The target was a FAR1 domain-containing protein from Ophiocordycipitaceae.

Here is the target sequence used: MESLFTSKFPTYEAAIQACDDVARTQGFALAIHSKRPNARSPTSVYLRCSKGRKFVSHPDESVDESKRRRTKTQMTQCPYRLSIKKTFKGMGRNWVVSGAAEKHNHEFFPANEHRKYRNEVLAKHLGDIIKAHEAGLRPVLIAAQLHSRAEEDGEVELAAISIKDINNALARHRQQQLASQTPESMPSPNLTKQV

And here is the starting nanobody: QVQLQESGGGLVQAGGSLRLSCAASGRTISDYNMGWFRQAPGKEREFVATIGAIFGFTYYTDSVKGRFTISRDNAKNTVYLQMNSLKPDDTAVYYCAAQSPESVNYKNENYFDYWGQGTQVTVSS

Here is the predicted structure of the unmutated complex.
């Protein structure tokens, strides 16, 4: 990470991506803590370790128990922070990364064990997953294709995409399609007629 | 059944380029993983490149990475192998082949069901 502190970036997004690439290699994940003065036109972006958030319990009467956050297994209040700030010196490459001296207070894990990195890889391939399913490929075969790619080029997150992840993504796509259409405009399912 | 016909082979100087074409008929290539294999005199047939039907992933043998590019044109029902920076060791008969789109055995000739007749590529020093 510290090698990035001497680099300049053309955008804050490029700086975030460089930080994420290092974090992925080292076995932790970053989240955006805040953008200042606002999210549309920031001059500062603050990153935290994904394990740095405090657990907040809301024992509200309306809380669905299945939606409650896990209380302690993933959060360590990790103090690790980075800042990405726009400089007003020079042209073209105006964003610099700096870090707090604070260190991580938890173990690191391979990238494929982080939901963030698996979700990024799933989203990257989602359009092709949908096309494959619409062409008649079963989710188990779609998964086998992705797993074989992980063996070829070392995108290890592909190996961790489960059949369940694929099924869940396809289910969300079907729900989004139904929510965006009126029933009258929707084609009837192709049903096999019994004789 | 898909029928495969290779073309574009010939004699070329080392450092030169060739583009091989594989025209398919009977079925659309969009339904198949498409590959190229080669056989040098006195050697076993070896994997060169495959392009997947579903995700369009490409796979190459190490000796051709960065020099060869496999591509497909579904509208022309044709697969290409662009061969750059050719070496005498690339001299072989090149075969186009097709396998089921569900296959994950992209490099193993035993999992390719349909084959062309081959085209000769000769690279002179």
């Amino acid at each position: 990470m510290e090698s990035l502190f001497t680099s300049k970036f053309p955008t804050y997004e490029a700086a975030i991506q460089a930080c994420d690439d290092v974090a992925r290699t080292q076995g932790f994940a970053l989240a955006i803590h805040s953008k200042r003065p606002n999210a549309r036109s920031p001059t500062s972006v603050y990153l935290r370790c994904s394990k740095g958030r405090k657990f907040v319990s809301h024992p509200d009467e309306s809380v669905d128990e299945s939606k409650r956050r896990r209380t302690k297994t993933q959060m360590t209040q990790c103090p690790y922070r980075l800042s990405i700030k726009k400089t007003f010196k020079g042209m073209g490459r105006n964003w610099v990364v700096s870090g707090a001296a604070e260190k991580h207070n938890h173990e690191f894990f391979p990238a494929n064990e982080h939901r963030k990195y698996r979700n990024e890889v799933l989203a990257k391939h989602l359009g092709d997953i949908i096309k494959a399913h619409e062409a008649g490929l079963r989710p188990v075969l779609i998964a086998a294709q992705l797993h074989s790619r992980a063996e070829e080029d070392g995108e290890v997150e592909l190996a961790a995409i489960s059949i369940k992840d694929i099924n869940n993504a396809l289910a969300r796509h079907r729900q989004q399609q139904l929510a965006s259409q009126t029933p009258e405009s929707m084609p009837s399912p192709n049903l096999t007629k019994q004789v | 059944q898909v029928q495969l016909q290779e073309s574009g082979g010939g004699l070329v100087q080392a450092g030169g380029s060739l583009r091989l074409s594989c025209a398919a008929s009977g079925r659309t290539i969009s339904d198949y993983n498409m590959g190229w294999f080669r056989q040098a005199p006195g050697k076993e047939r070896e994997f060169v490149a495959t392009i997947g039907a579903i995700f369009g992933f490409t796979y190459y043998t190490d000796s051709v990475k960065g020099r060869f590019t496999i591509s497909r044109d579904n509208a022309k029902n044709t697969v290409y192998l662009q061969m750059n920076s050719l070496k005498p060791d690339d001299t072989a008969v090149y075969y186009c082949a097709a396998q089921s789109p569900e296959s994950v055995n992209y490099k193993n000739e035993n999992y390719f069901d349909y084959w062309g007749q081959g085209t000769q590529v000769t690279v002179s020093s």

Every structure and outcome that follows came from a computed prediction of the interface, and none was measured.

We began with F55Q, in the binder's CDR2, numbering residues sequentially along each chain. Predicted binding moved downward relative to the starting design, which was our reference, meaning the best design so far. An aromatic ring had become a polar amide, but neither design could be placed reliably on the target, so no contact explained the drop.

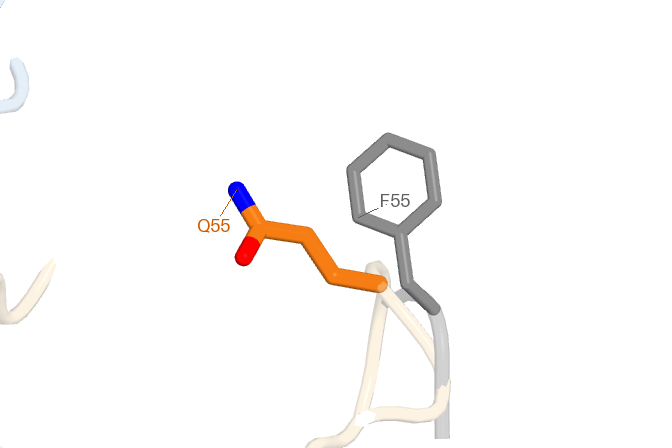
F55Q, with the old binder laid onto the new pose, the old side chain gray and the new one orange; target residues, blue in close-ups, are too distant to appear here. These views use one predicted model apiece and draw its polar contacts as dashes; the discussion ignores those that don't recur across predictions.

The next step paired Y59L in CDR2 with S103F in CDR3: a worse binder, by prediction. One loop lost a ring and the other gained one. The binding position remained uncertain, and neither mutation could be blamed alone.

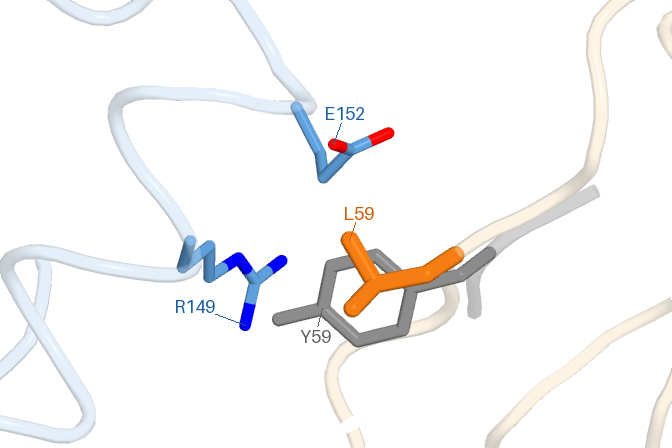
Y59L, with target residues R149 and E152.

With F55N and S103N, the modelled complex weakened. Both loops now carried an extra amide, again without a trustworthy structure to interpret, and the starting design remained the reference.

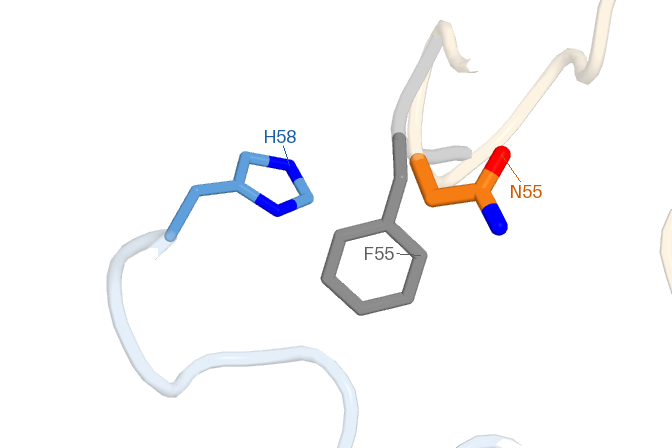
F55N, with the old binder laid onto the new pose, near target H58.

After I54V in CDR2 and V104P in CDR3, computed binding fell. Valine shortened one side chain and proline restricted the backbone, but with no settled placement we could not tell whether either mattered.

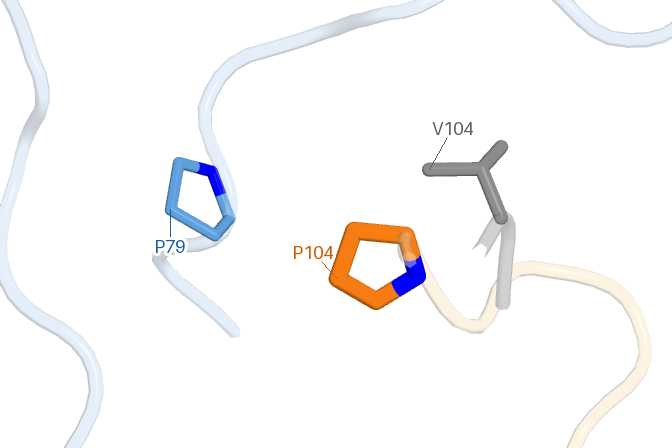
V104P, with the old binder laid onto the new pose, near target P79.

Then came I54T with F55W: a poorer predicted binder. This put a small polar residue beside a larger ring in CDR2. The docking was still too uncertain to supply a reason.

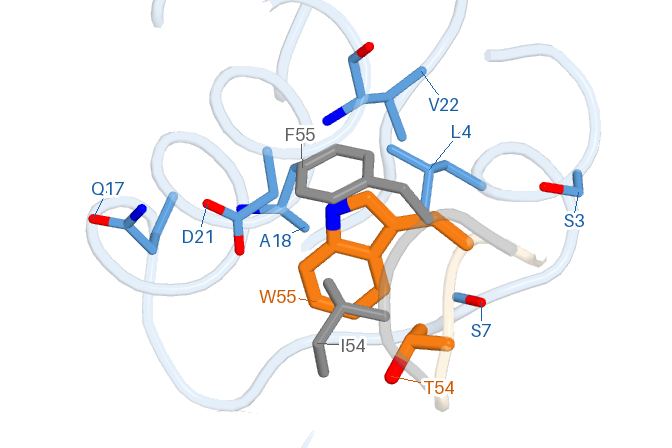
F55W and I54T, with the old binder laid onto the new pose, among target residues including L4, A18, D21 and V22.

Owing to S103P and V104M, the complex was predicted to weaken. These neighbouring CDR3 mutations also gave no dependable contacts to read, so we still held the starting sequence.

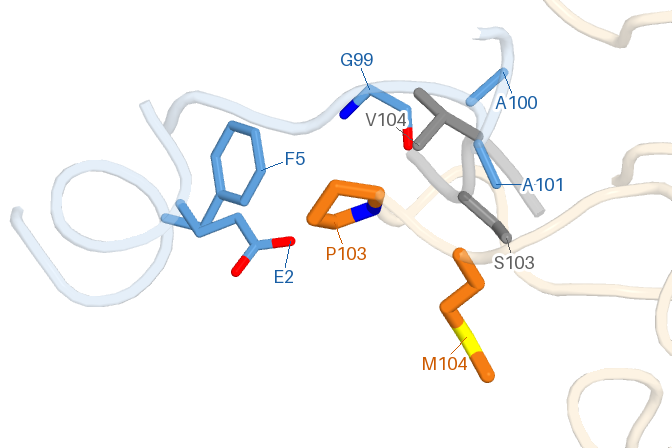
V104M and S103P, with the old binder laid onto the new pose, near target E2, F5, G99, A100 and A101.

After E102S, in CDR3, predicted binding moved upward. The nanobody now had a credible position on the target, with its new serine against target L137. A plausible reading was that glutamate, charged and costly to strip of water, had suited that hydrophobic neighbour less well than a small, neutral residue did. E102S entered the reference.

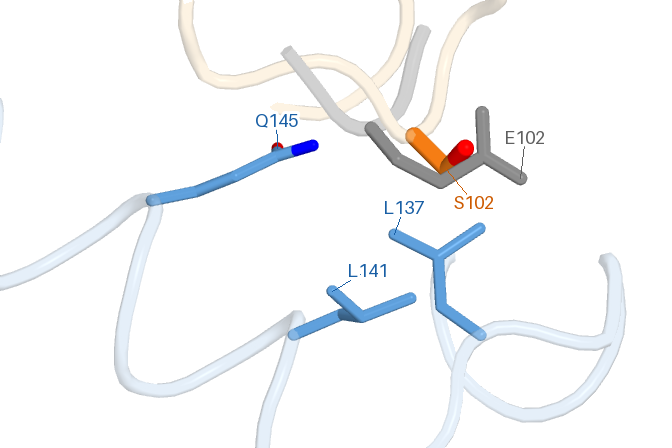
E102S, with target L137, L141 and Q145.

Next, Y59N: a far worse binder in the prediction. In the reference, this CDR2 tyrosine rested against target E152. With asparagine there, the binder lost its defined position, perhaps because the short amide could not replace the ring's reach and surface. We kept the tyrosine.

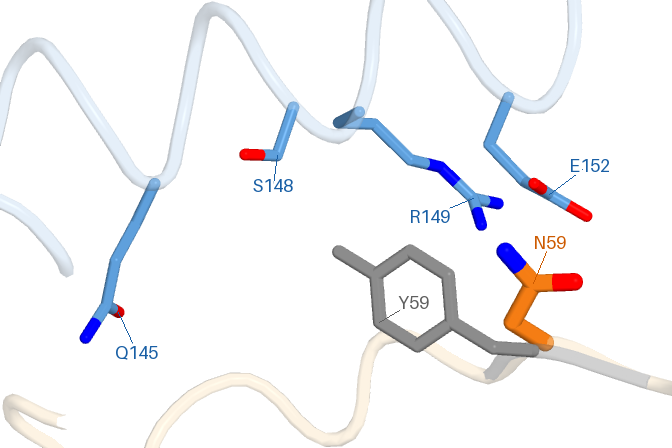
Y59N, laid onto the earlier design's pose, with target Q145, S148, R149 and E152.

With I54Y, the modelled complex strengthened. Isoleucine had touched target A132 and L137, and tyrosine kept both while reaching A135 as well. Alanines leave room on a helix surface, and the broad ring probably covered that shallow patch more fully. The reference now carried I54Y and E102S.

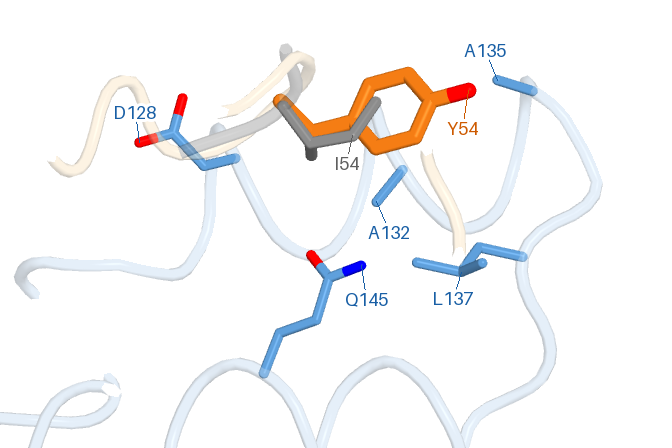
I54Y, with target D128, A132, A135, L137 and Q145.

Following P101N, in CDR3, computed binding dropped below the reference. Proline and asparagine both made a backbone hydrogen bond to target Q145, so the contacts did not explain the loss. Proline stayed.

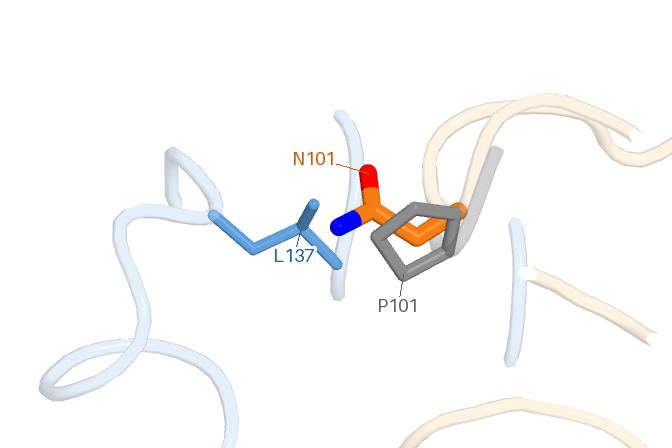
P101N, with target L137.

The next step joined Y54L to Y106F: a much worse predicted binder. Binder Y54 had covered target A132, A135 and L137, whereas Y106, in CDR3, only grazed target Q145 and S148. The variant could no longer be placed reliably. Losing the ring at 54 was a reasonable suspect, though the missing hydroxyl at 106 might have contributed.

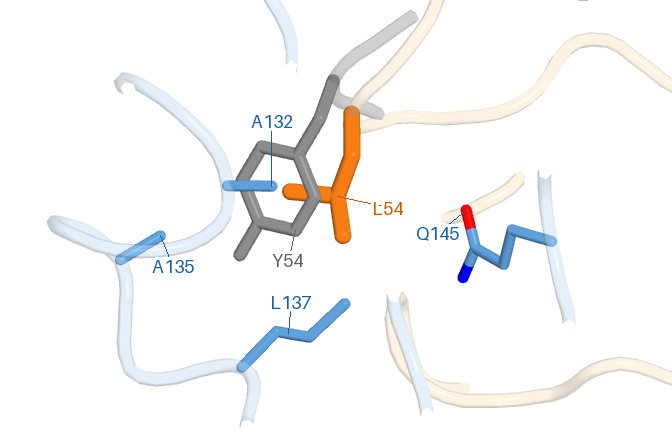
Y54L, with target A132, A135, L137 and Q145.

Owing to Y59F, the computed complex weakened. Tyrosine had lain against target R149 and E152, while phenylalanine met S148 instead. Its neighbours rearranged too. Binder F57 left target H125 and L146 for Q145, and the backbone hydrogen bond to target R149 passed from binder T58 to F55. This suggested that the tyrosine hydroxyl, suited to those charged surroundings, helped keep CDR2 aligned. The reference was unchanged.

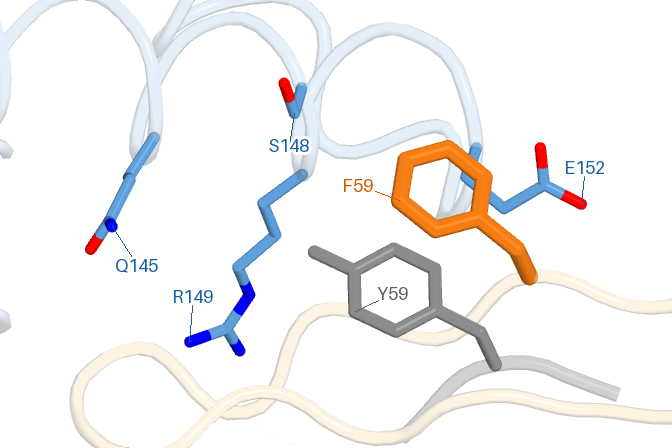
Y59F, with target Q145, S148, R149 and E152.

After Y54S with P101S, predicted binding fell steeply. The reference had Y54 on the target's alanine and leucine patch and the P101 backbone bonded to target Q145; the variant had no clear binding position. Serine could hardly cover the same surface as tyrosine, but the two mutations' effects could not be separated.

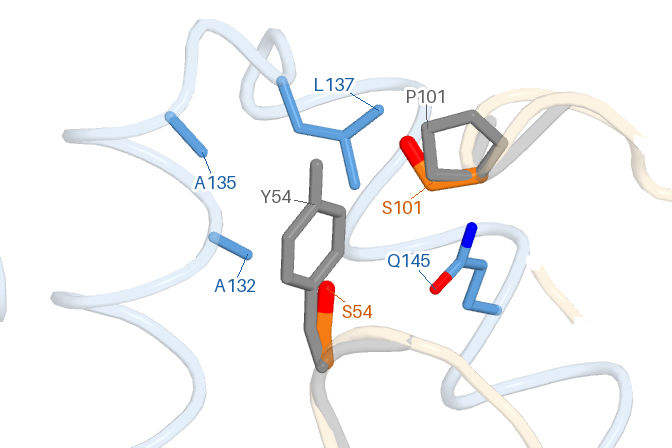
Y54S and P101S, laid onto the earlier design's pose, with target A132, A135, L137 and Q145.

Then F55R with Y106F: a far poorer binder, as modelled. Binder F55 had nestled among target D128, I129, I142, Q145 and L146, while Y106 made only its glancing contacts. No convincing arrangement survived. Arginine's charge probably sat badly among those isoleucines and leucine, even with an aspartate nearby, although Y106F was never tested alone.

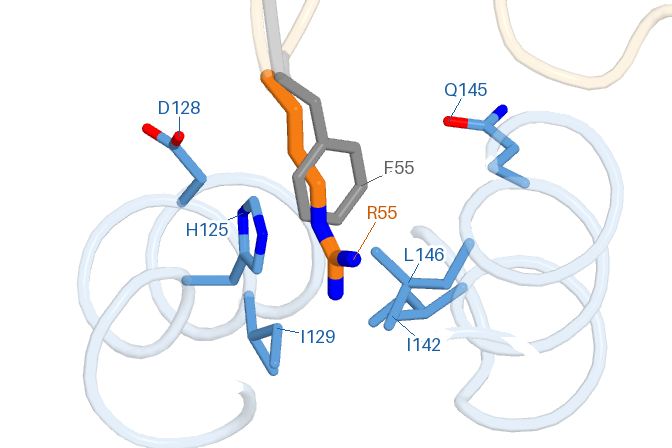
F55R, laid onto the earlier design's pose, with target H125, D128, I129, I142, Q145 and L146.

With F57G, the predicted complex weakened greatly. This CDR2 ring had leaned on target H125, L146 and R149, and without it the binder's placement became uncertain. Glycine removed the whole side chain and freed the backbone, and either could have been costly. The reference still held just I54Y and E102S.

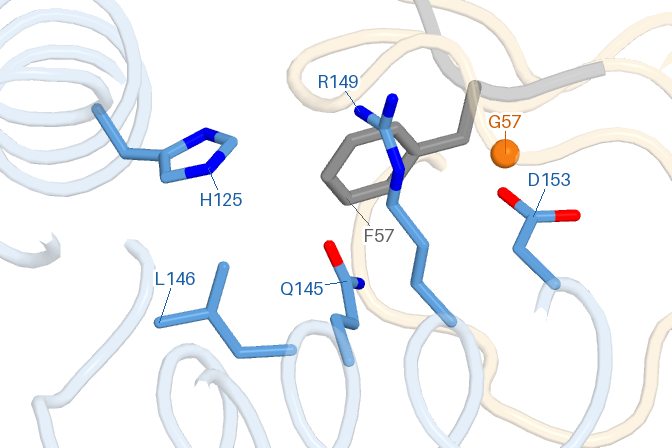
F57G, with target H125, Q145, L146, R149 and D153.

After F57W with V104L, computed binding rose. Tryptophan kept the contacts with target H125, L146 and R149 and extended to L158. Leucine, in CDR3, met target A144 and Q145, just as valine had. Elsewhere, binder Y54 picked up target K131, and binder K65 lost a salt bridge to target E152. The larger ring's reach was an appealing explanation, but the gain belonged to the pair, and both joined the reference.

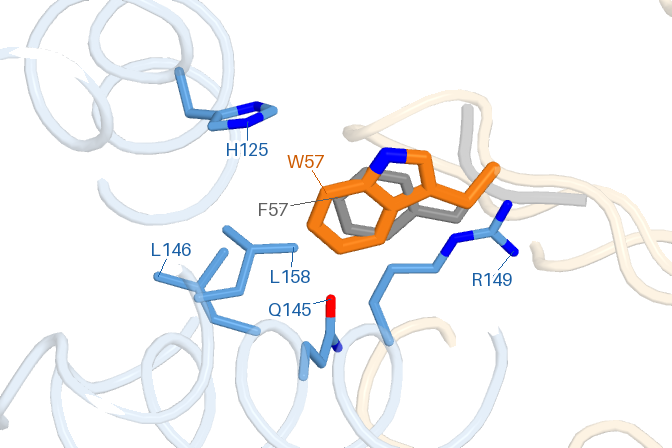
F57W, with target H125, Q145, L146, R149 and L158.

Next, F55D with L104T: a much worse binder, by prediction. Binder F55 had been sitting against target D128, I129 and L146, and L104 against target A144 and Q145. The variant had no dependable placement and was set aside. Aspartate would have brought a negative charge to a largely hydrophobic site beside target D128, and threonine offered less nonpolar surface than leucine, so both may have hurt.

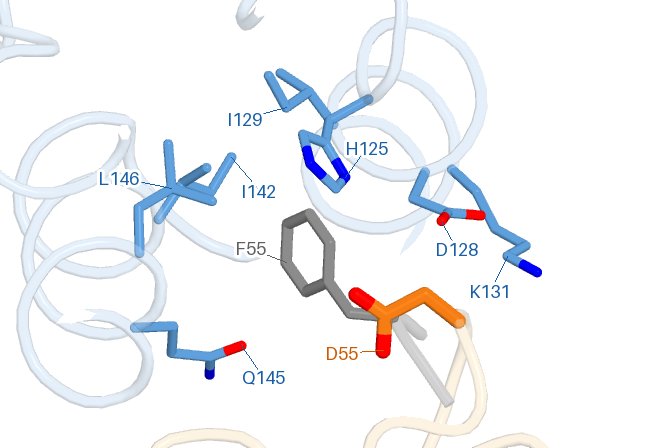
F55D, laid onto the earlier design's pose, with target residues including D128, I129, I142 and L146.

Owing to P101G and N110E, both in CDR3, the modelled complex strengthened. In this reference, proline touched target L137 besides making its backbone hydrogen bond to target Q145. Glycine kept the bond and gave up L137, which binder S102 now contacted again. Position 110 had no consistent target partner before or after. Glycine may have let the loop settle, but an indirect effect of the glutamate could not be excluded. Both mutations were kept.

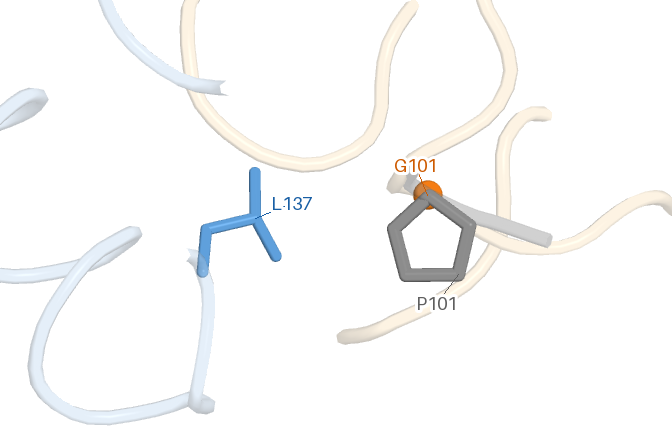
P101G, with target L137.

That gave us the best design overall, carrying I54Y, F57W, P101G, E102S, V104L and N110E. It was predicted to bind far better than the starting nanobody, with moderate confidence in the modelled interface.

Here is its sequence: QVQLQESGGGLVQAGGSLRLSCAASGRTISDYNMGWFRQAPGKEREFVATIGAYFGWTYYTDSVKGRFTISRDNAKNTVYLQMNSLKPDDTAVYYCAAQSGSSLNYKNEEYFDYWGQGTQVTVSS

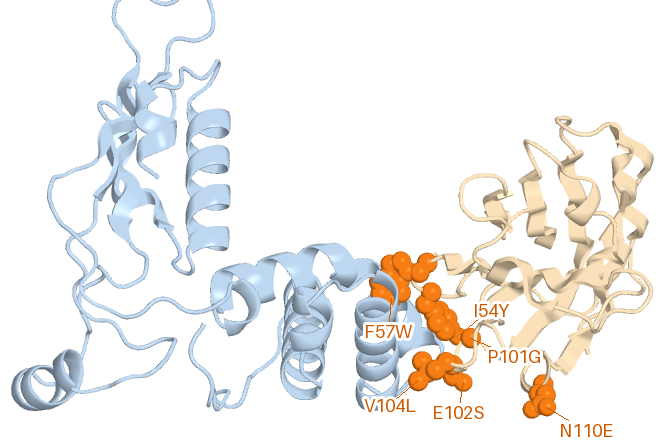
The whole final complex, with the target pale blue, the binder pale orange and the side chains that differ from the start as orange spheres.

So what did this target want from a binder? The predictions favored a cluster of CDR2 aromatics laid against a mostly helical surface. At binder position 54, that meant tyrosine, spanning target K131, A132, A135 and L137. At 55, it meant phenylalanine against target D128, I129 and L146. Position 57 did best with a large ring, the tryptophan reaching target H125, L146, R149 and L158. At 59, the preference was for tyrosine, hydroxyl included, beside target R149 and E152, with the neighbouring binder T58 backbone bonded to R149.

In CDR3, the predictions favored small, neutral residues near target L137: serine at 102, and glycine at 101 with its backbone bonded to target Q145. A nonpolar side chain at 104 covered target A144 and Q145, and binder K107 formed a salt bridge with target E152. Among the retained mutations, E102S and I54Y had the cleanest support, since the others arrived in pairs.

As for what to avoid, the predictions disfavored glutamate at binder position 102, asparagine at 101, stripping the ring from 57 and replacing the tyrosine at 59. Every variant with a polar or charged residue at 55 also fared worse, as did every one that shrank the side chain at 54, though most of those carried a second mutation.